Designing a nanobody against a hemerythrin-like protein

The target is a hemerythrin-like domain-containing protein from unclassified Betaproteobacteria, possibly just one domain of it. Its binding site is mostly helical, mixing hydrophobic and charged side chains.

Target sequence: MPKTKPTTPSAIELLKQDHDYLKQAYRRFEKMDRQDRPALRALVGDVCRVLETHVKLEEELFYPAVRKVLGDEDLMHEAEIAHDFAKILVGRLKRMKVTDSAYVATFTVLCEYVMQHIKDEESEIFDKAKRRKLDLQALGRKLIARKIDLEEAK

Starting nanobody: EVQLVESGGGLVQPGGSLRLSCAASGFTVAYYNMAWFRQAPGKEREFVAESRRSGKTDYGASVVGRFTMSRDDSKNTVYLQMNSLRAEDTAVYYCAAKNGGPSRGPANYWGQGTLVTVSS

Co-folded model of the target and the binder:
């Protein structure tokens, strides 16, 4: 029986794939040897890169489309403010050395905050957006194209 | 659940060709950078090829000009066409996926590998 398939991935499916990566990265962080500084720096660097791209995709493409159909400005502002807090901690980590005494603590706080943001976003924004007249497949195509552009710009 | 399943390995004579496939499930290949690595017995894992989601490709020095990597986003699959095979290409070949970051760095997801043996 051939594998038929799939519909074009929805914007929500794609964004959840980023969320799944971030969840898995935090689990790796929780179990890793934090004295392995090269591994720690690589993991933190990967998480920061994925977060920055993910946030840009949401703010440039996903949130504007969702705002039009949800009509809940408080919810959208809360999401954007959560992103601003994450951006501050990412900026701090980029200026720190892996040997800085606050490096692990700063990353821990970032991860815990990001995990809560993901939970809230999936339960409030994603669930509500699925129920509205929004072409999530067309938006998914835009996310893929923009992710390519963002990676190739540098 | 993420899975990468390689196929197409086998025994081939020097100068021959093989085409490896890697079928992905649980994520969208078009959203990831995909790569092939290989590991010969007693050696460290070696970068073979990368296909970035943009379509740009990069190859390890030992295979450039002989191997071609491609992707078929509609089938969620990547391929490695290996031509002009040599004994030193004998290895287990692994498909890998990364949600960004530098070429040749650690991947987020790995397949189980497929054995290629080049022997007369």
């Amino acid at each position: 029986m051939p594998k038929t398939k799939p519909t074009t991935p929805s914007a929500i499916e794609l964004l959840k794939q980023d969320h799944d990566y971030l969840k898995q990265a935090y689990r790796r962080f929780e179990k890793m040897d934090r004295q392995d500084r090269p591994a720690l720096r690589a993991l933190v660097g990967d998480v920061c890169r994925v977060l920055e791209t993910h946030v840009k995709l949401e703010e440039e493409l996903f949130y504007p489309a969702v705002r039009k159909v949800l009509g809940d400005e408080d919810l959208m502002h809360e999401a954007e403010i959560a992103h601003d807090f994450a951006k501050i901690l990412v900026g701090r980590l980029k200026r720190m050395k892996v040997t800085d005494s606050a490096y692990v603590a700063t990353f821990t706080v970032l991860c815990e905050y990001v995990m809560q943001h993901i939970k809230d976003e999936e339960s409030e924004i994603f669930d509500k957006a699925k129920r509205r007249k929004l072409d999530l497949q067309a938006l998914g195509r835009k996310l893929i194209a923009r992710k390519i552009d963002l990676e190739e710009a540098k | 659940e993420v899975q990468l399943v390689e196929s197409g390995g086998g025994l081939v004579q020097p100068g021959g060709s093989l085409r490896l496939s890697c079928a992905a499930s649980g994520f969208t290949v078009a959203y990831y950078n995909m790569a092939w690595f290989r590991q010969a017995p007693g050696k460290e894992r070696e970068f073979v090829a990368e296909s970035r989601r943009s379509g740009k490709t990069d190859y390890g020095a030992s295979v450039v000009g002989r191997f071609t990597m491609s992707r078929d986003d509609s089938k969620n699959t990547v391929y490695l066409q290996m031509n002009s095979l040599r004994a030193e290409d004998t290895a287990v070949y692994y498909c890998a996926a990364k949600n960004g970051g530098p070429s040749r760095g650690p991947a987020n997801y790995w397949g189980q590998g497929t054995l290629v043996t080049v022997s007369s």

Both chains are numbered sequentially, without an antibody numbering scheme. All structures and binding effects here come from computer prediction, not laboratory measurement. Each mutant is made from the incumbent, the best nanobody so far, and compared with it.

At the start, the nanobody's CDR1 loop lies against target L14, Q17, D18 and I144. CDR2 meets target K147, I148, E151 and E152, while CDR3 reaches target Y21, Q24 and V50.

What does K98->R do in CDR3? It is predicted to diminish binding. The lysine has no steady contact with the target, and the arginine mutant cannot be placed reliably. Since the charge is conserved, shape may matter, but the contacts offer no explanation.

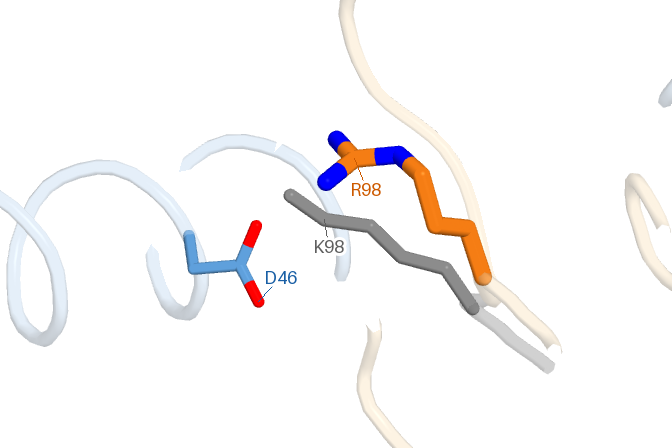
K98->R near target D46, with the old side chain gray, the new one orange and target residues blue, as in all close-ups. Throughout, dashed lines are the polar contacts of just the one model drawn; the text goes by what most predictions agree on, which may be fewer bonds.

How do N99->M and N108->Q fare together in CDR3? The pair is predicted to diminish binding greatly, leaving the pose uncertain. N99 hydrogen bonds to target D18 and K147 and touches Y21 and V50, while N108 rests against target Y21. Methionine lacks asparagine's polar amide, a plausible cost, though neither mutation is tried alone.

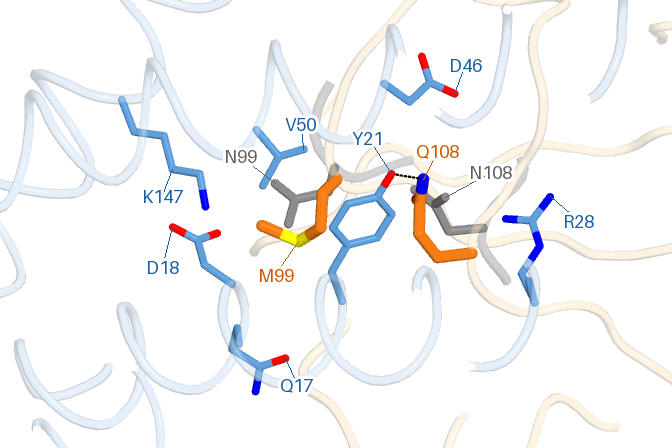
N99->M and N108->Q, with target residues including D18, Y21, V50 and K147.

What about Y109->N, at the end of CDR3? Predicted binding diminishes. The tyrosine lies against target Q24, and with asparagine no dependable pose emerges. The shorter side chain may be a poor substitute for the ring's broad surface.

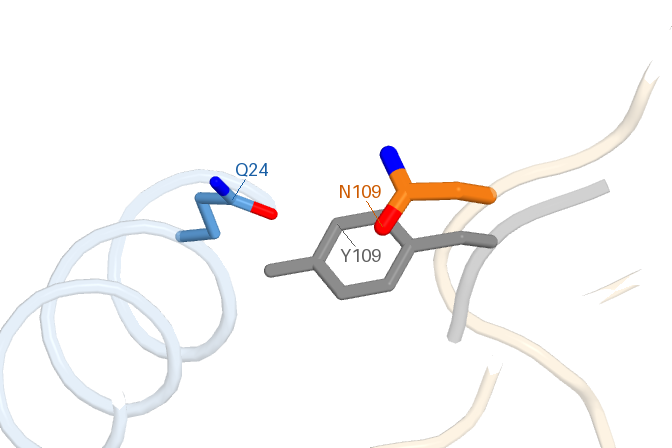
Y109->N with target Q24.

What follows from combining T28->N, R53->E, K56->M and Y109->L? Binding is predicted to diminish sharply, and the binding mode becomes unclear. In the incumbent, T28 touches target P9 and L14 and hydrogen bonds to Q17. R53 forms a salt bridge with target E151, K56 grazes E152, and Y109 meets Q24. Putting glutamate beside acidic E151 could be repulsive, but no single mutation can be blamed.

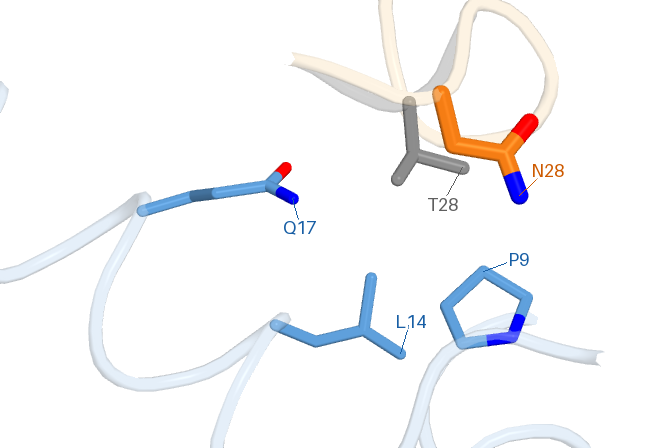
T28->N laid onto the earlier design's pose, with target P9, L14 and Q17.

And Y109->V on its own? This is predicted to diminish binding severely, with no reliable placement to show whether contact with target Q24 survives. Polar and aliphatic replacements both fare poorly, suggesting that tyrosine's size or ring matters, either at the interface or in supporting CDR3.

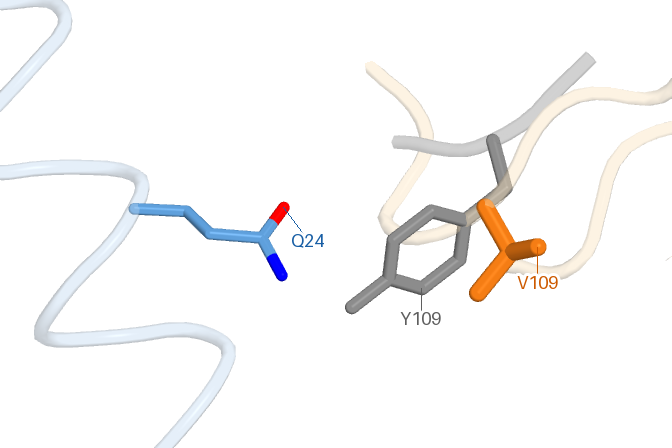
Y109->V with target Q24.

What happens with G100->M in CDR3? It is predicted to boost binding greatly, and the mutant becomes the incumbent. Glycine makes no steady contact, whereas methionine nestles among target R49, V50, T53, K147 and E151. Its flexible, nonpolar chain probably fills unused space between V50 and the carbon stems of the charged residues.

Elsewhere, nanobody Y31 gains contact with target L57, and N99 adds a backbone hydrogen bond to target K147. Nanobody S54 loses some contact with target E152, and K98 comes near the similarly charged target R49.

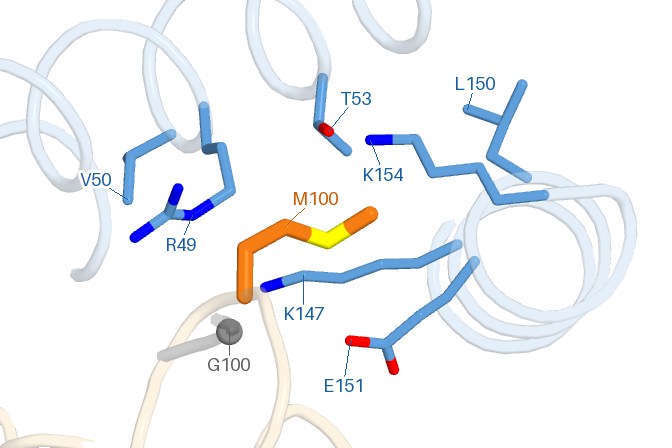
G100->M, with target residues including R49, V50, T53, K147 and E151.

How does M100->R compare? A steep drop in binding is predicted. Methionine's well-defined seat gives way to an uncertain pose. Arginine could in principle pair with target E151, but it would bring positive charge close to R49 and K147, in a space that seems to prefer a nonpolar occupant.

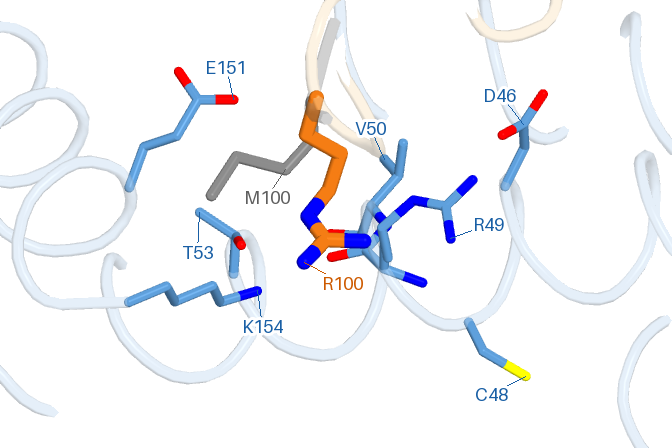
M100->R laid onto the earlier design's pose, with target residues including R49, V50, T53 and E151.

What comes of F27->P in CDR1 with S54->T in CDR2? Together they are predicted to diminish binding greatly, and the complex cannot be modelled with confidence. F27 only brushes target Q17, while S54 hydrogen bonds to target E152. Proline may distort the backbone, or threonine's methyl group may crowd that bond; this mutant cannot separate the two.

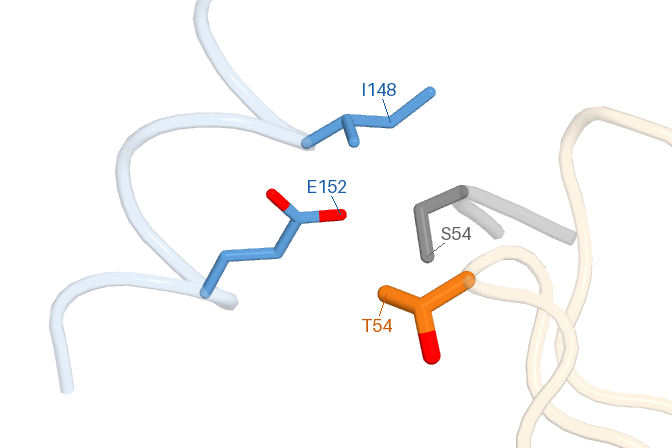
S54->T with target I148 and E152.

What does F27->L do? It is predicted to boost binding and is carried forward. Like phenylalanine, leucine only skims target Q17, now with a glancing touch on K5 as well. Such faint contacts do not explain the gain, which might come from how CDR1 settles.

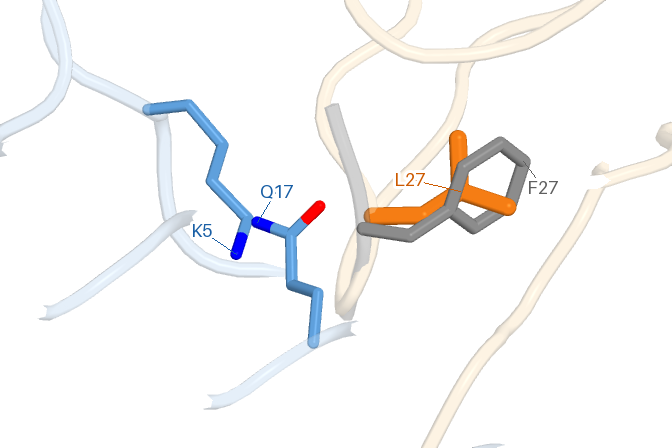
F27->L with target K5 and Q17.

How do A30->S and Y32->W fare in CDR1? The pair boosts predicted binding, and both join the incumbent. Position 30 stays in marginal contact with target I144. Y32 scarcely reaches target Q17, whereas tryptophan lies against it and forms a hydrogen bond. A larger ring with a hydrogen bond donor suits a glutamine neighbour, although serine's share of the gain is unknown.

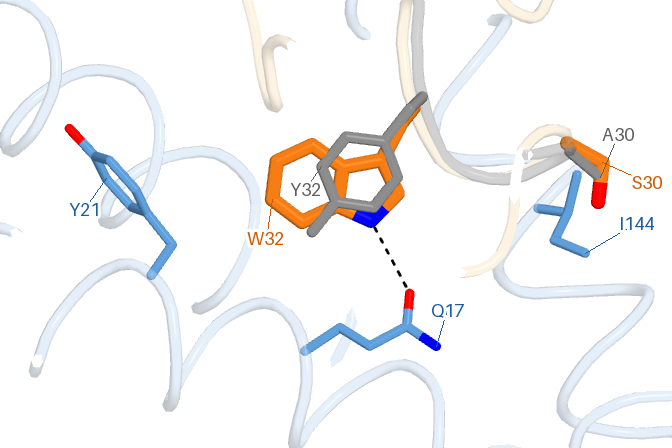
Y32->W and A30->S with target Q17, Y21 and I144.

What is the effect of W32->Y, R53->L, M100->F and N108->D together? They are predicted to diminish binding. Y32 touches target Q17 without the hydrogen bond. L53 keeps contact with target K147 and I148 and removes the like charge beside K147, but loses the E151 salt bridge. F100 gains target L150 while giving up V50 and K147. D108 still meets target Y21 but sits near acidic D46. These changes may outweigh the added contacts of nanobody S54 with target E152 and N99 with target K147.

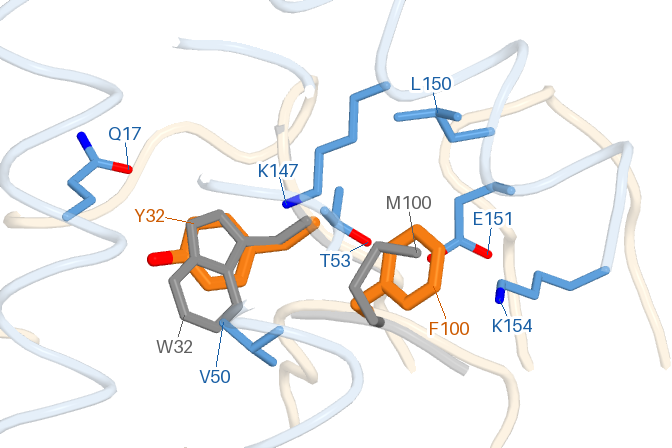
M100->F and W32->Y, with target residues including Q17, V50, T53, K147 and L150.

What about R52->K with R53->Y in CDR2? A large loss of binding is predicted, with no trustworthy pose. Both arginines form salt bridges with target E151 in the incumbent, and R53 also leans on target K147 and I148. Lysine retains the charge and tyrosine does not, so the pair may weaken the hold on E151.

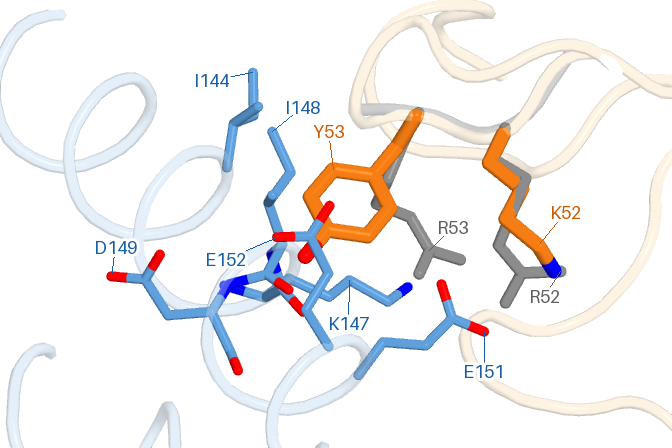
R53->Y and R52->K laid onto the earlier design's pose, with target residues including K147, I148 and E151.

What does T57->I do in CDR2? Predicted binding is essentially unchanged, and the incumbent stays. Neither side chain makes steady contact with the target, which fits the lack of effect.

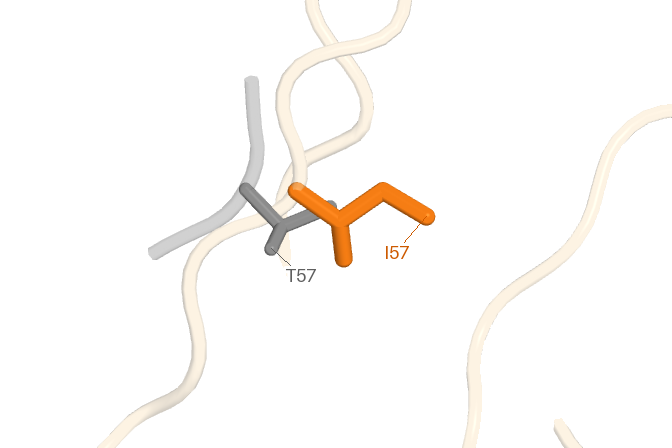
T57->I, with no target residue close enough to draw.

And T57->I alongside G26->S, P102->E and P106->G? This combination is predicted to boost binding, and all four are kept. Position 26 in CDR1 grazes target Q17 before and after, and the others stay clear of the target, so contacts do not account for the gain. Replacing the CDR3 prolines may let that loop adjust. T57->I is neutral alone, but the other contributions remain unresolved.

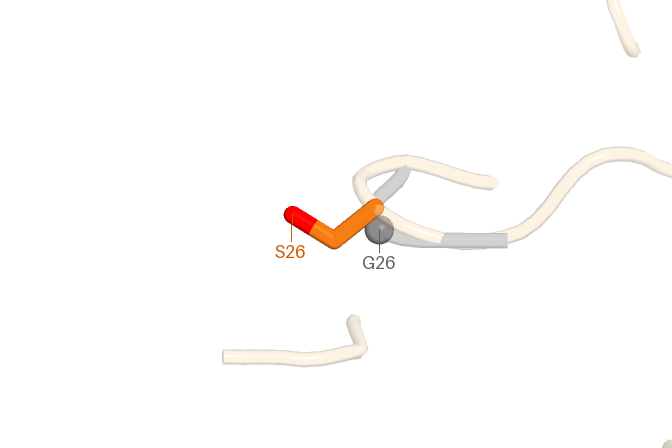
G26->S, with no target residue close enough to draw.

How does R52->K fare alone? It leaves predicted binding about level and is not adopted. The salt bridge to target E151 fades to a faint touch, so that bridge appears dispensable. This points toward R53->Y as the trouble in the earlier pair, though the incumbent has since changed.

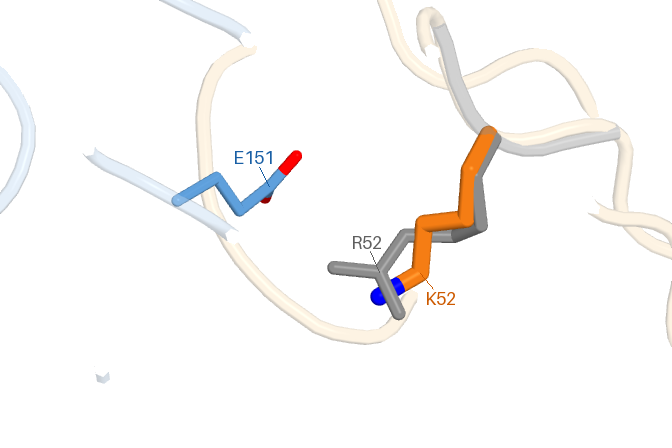
R52->K with target E151.

What happens when R52->N accompanies S54->R? The mutant is predicted to diminish binding. N52 loses touch with the target. R54 replaces serine's hydrogen bond to target E152 with salt bridges to D149 and E152, and also contacts I148. New charge pairs evidently do not guarantee a gain, perhaps because exposed ones must compete with water.

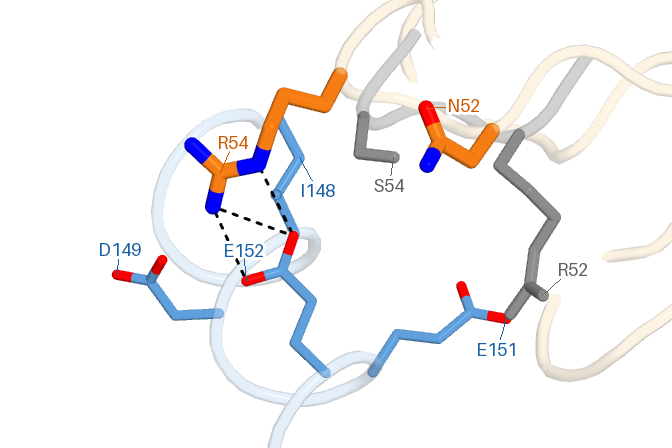
S54->R and R52->N with target I148, D149, E151 and E152.

What do T28->Y and Y31->Q do in CDR1? They are predicted to diminish binding heavily. Y28 touches target K5 and P9, losing threonine's L14 contact and hydrogen bonds to Q17. Y31 lies among target L14, L57 and I144 and hydrogen bonds to D18 and, through the backbone, K147; Q31 reaches only target P9 and I144. The loop appears to lose its anchoring, though both mutations may contribute.

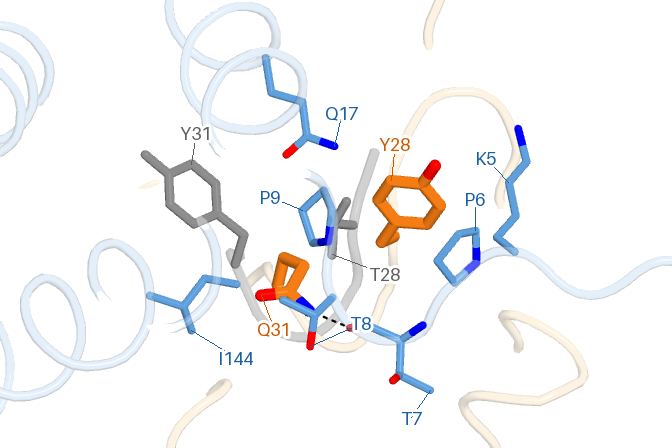
Y31->Q and T28->Y, with target residues including K5, P9, Q17 and I144.

What about Y31->R? Predicted binding diminishes sharply, and the pose is no longer well defined. Tyrosine offers a ring to the target's hydrophobic residues and a hydrogen bond to D18. Arginine might pair with D18, but its charge probably sits poorly among target L14, L57, I144 and K147.

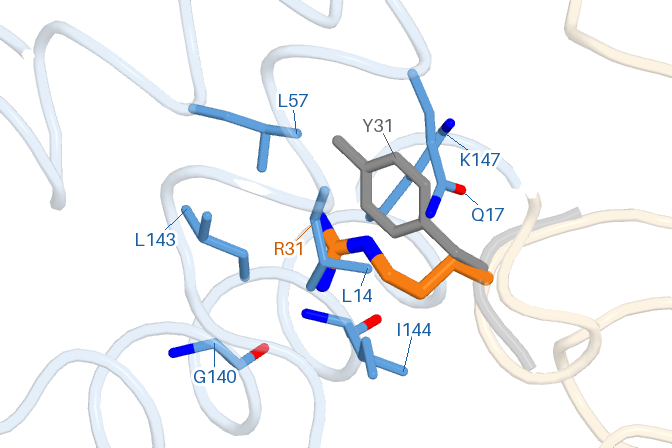
Y31->R laid onto the earlier design's pose, with target residues including L14, L57, I144 and K147.

The best design overall carries G26->S, F27->L, A30->S, Y32->W, T57->I, G100->M, P102->E and P106->G. It is predicted to bind far better than the starting nanobody, with a confidently modelled interface.

Final nanobody: EVQLVESGGGLVQPGGSLRLSCAASSLTVSYWNMAWFRQAPGKEREFVAESRRSGKIDYGASVVGRFTMSRDDSKNTVYLQMNSLRAEDTAVYYCAAKNMGESRGGANYWGQGTLVTVSS

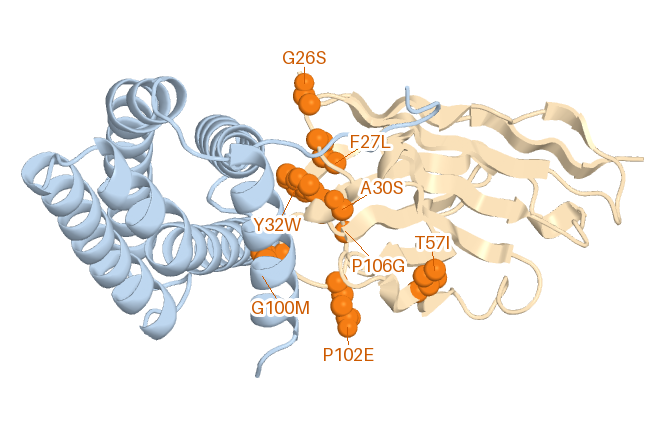
The whole final complex, with the target pale blue, the nanobody pale orange and side chains that differ from the start as orange spheres.

What does this target want from a binder? The predictions favor nanobody Y31, with its ring among target L14, L57 and I144 and its hydrogen bond to D18, and a flexible nonpolar methionine at 100, beside target V50 and T53. Around these, the favored design uses T28 and W32 to hydrogen bond with target Q17, and N99 to link target D18 and K147. Nanobody N33, R53 and the G101 backbone engage target E151, while a small serine at 54 meets E152.

The predictions also favor leucine at nanobody position 27 and keeping K98 and Y109, while 57 accepts isoleucine and 52 accepts lysine. They argue against arginine at 31, 98 or 100 and smaller side chains at 109. With less certainty, because those mutations come in groups, they discourage removing the positive charge at 53 or the hydrogen bonding side chains at 28 and 99.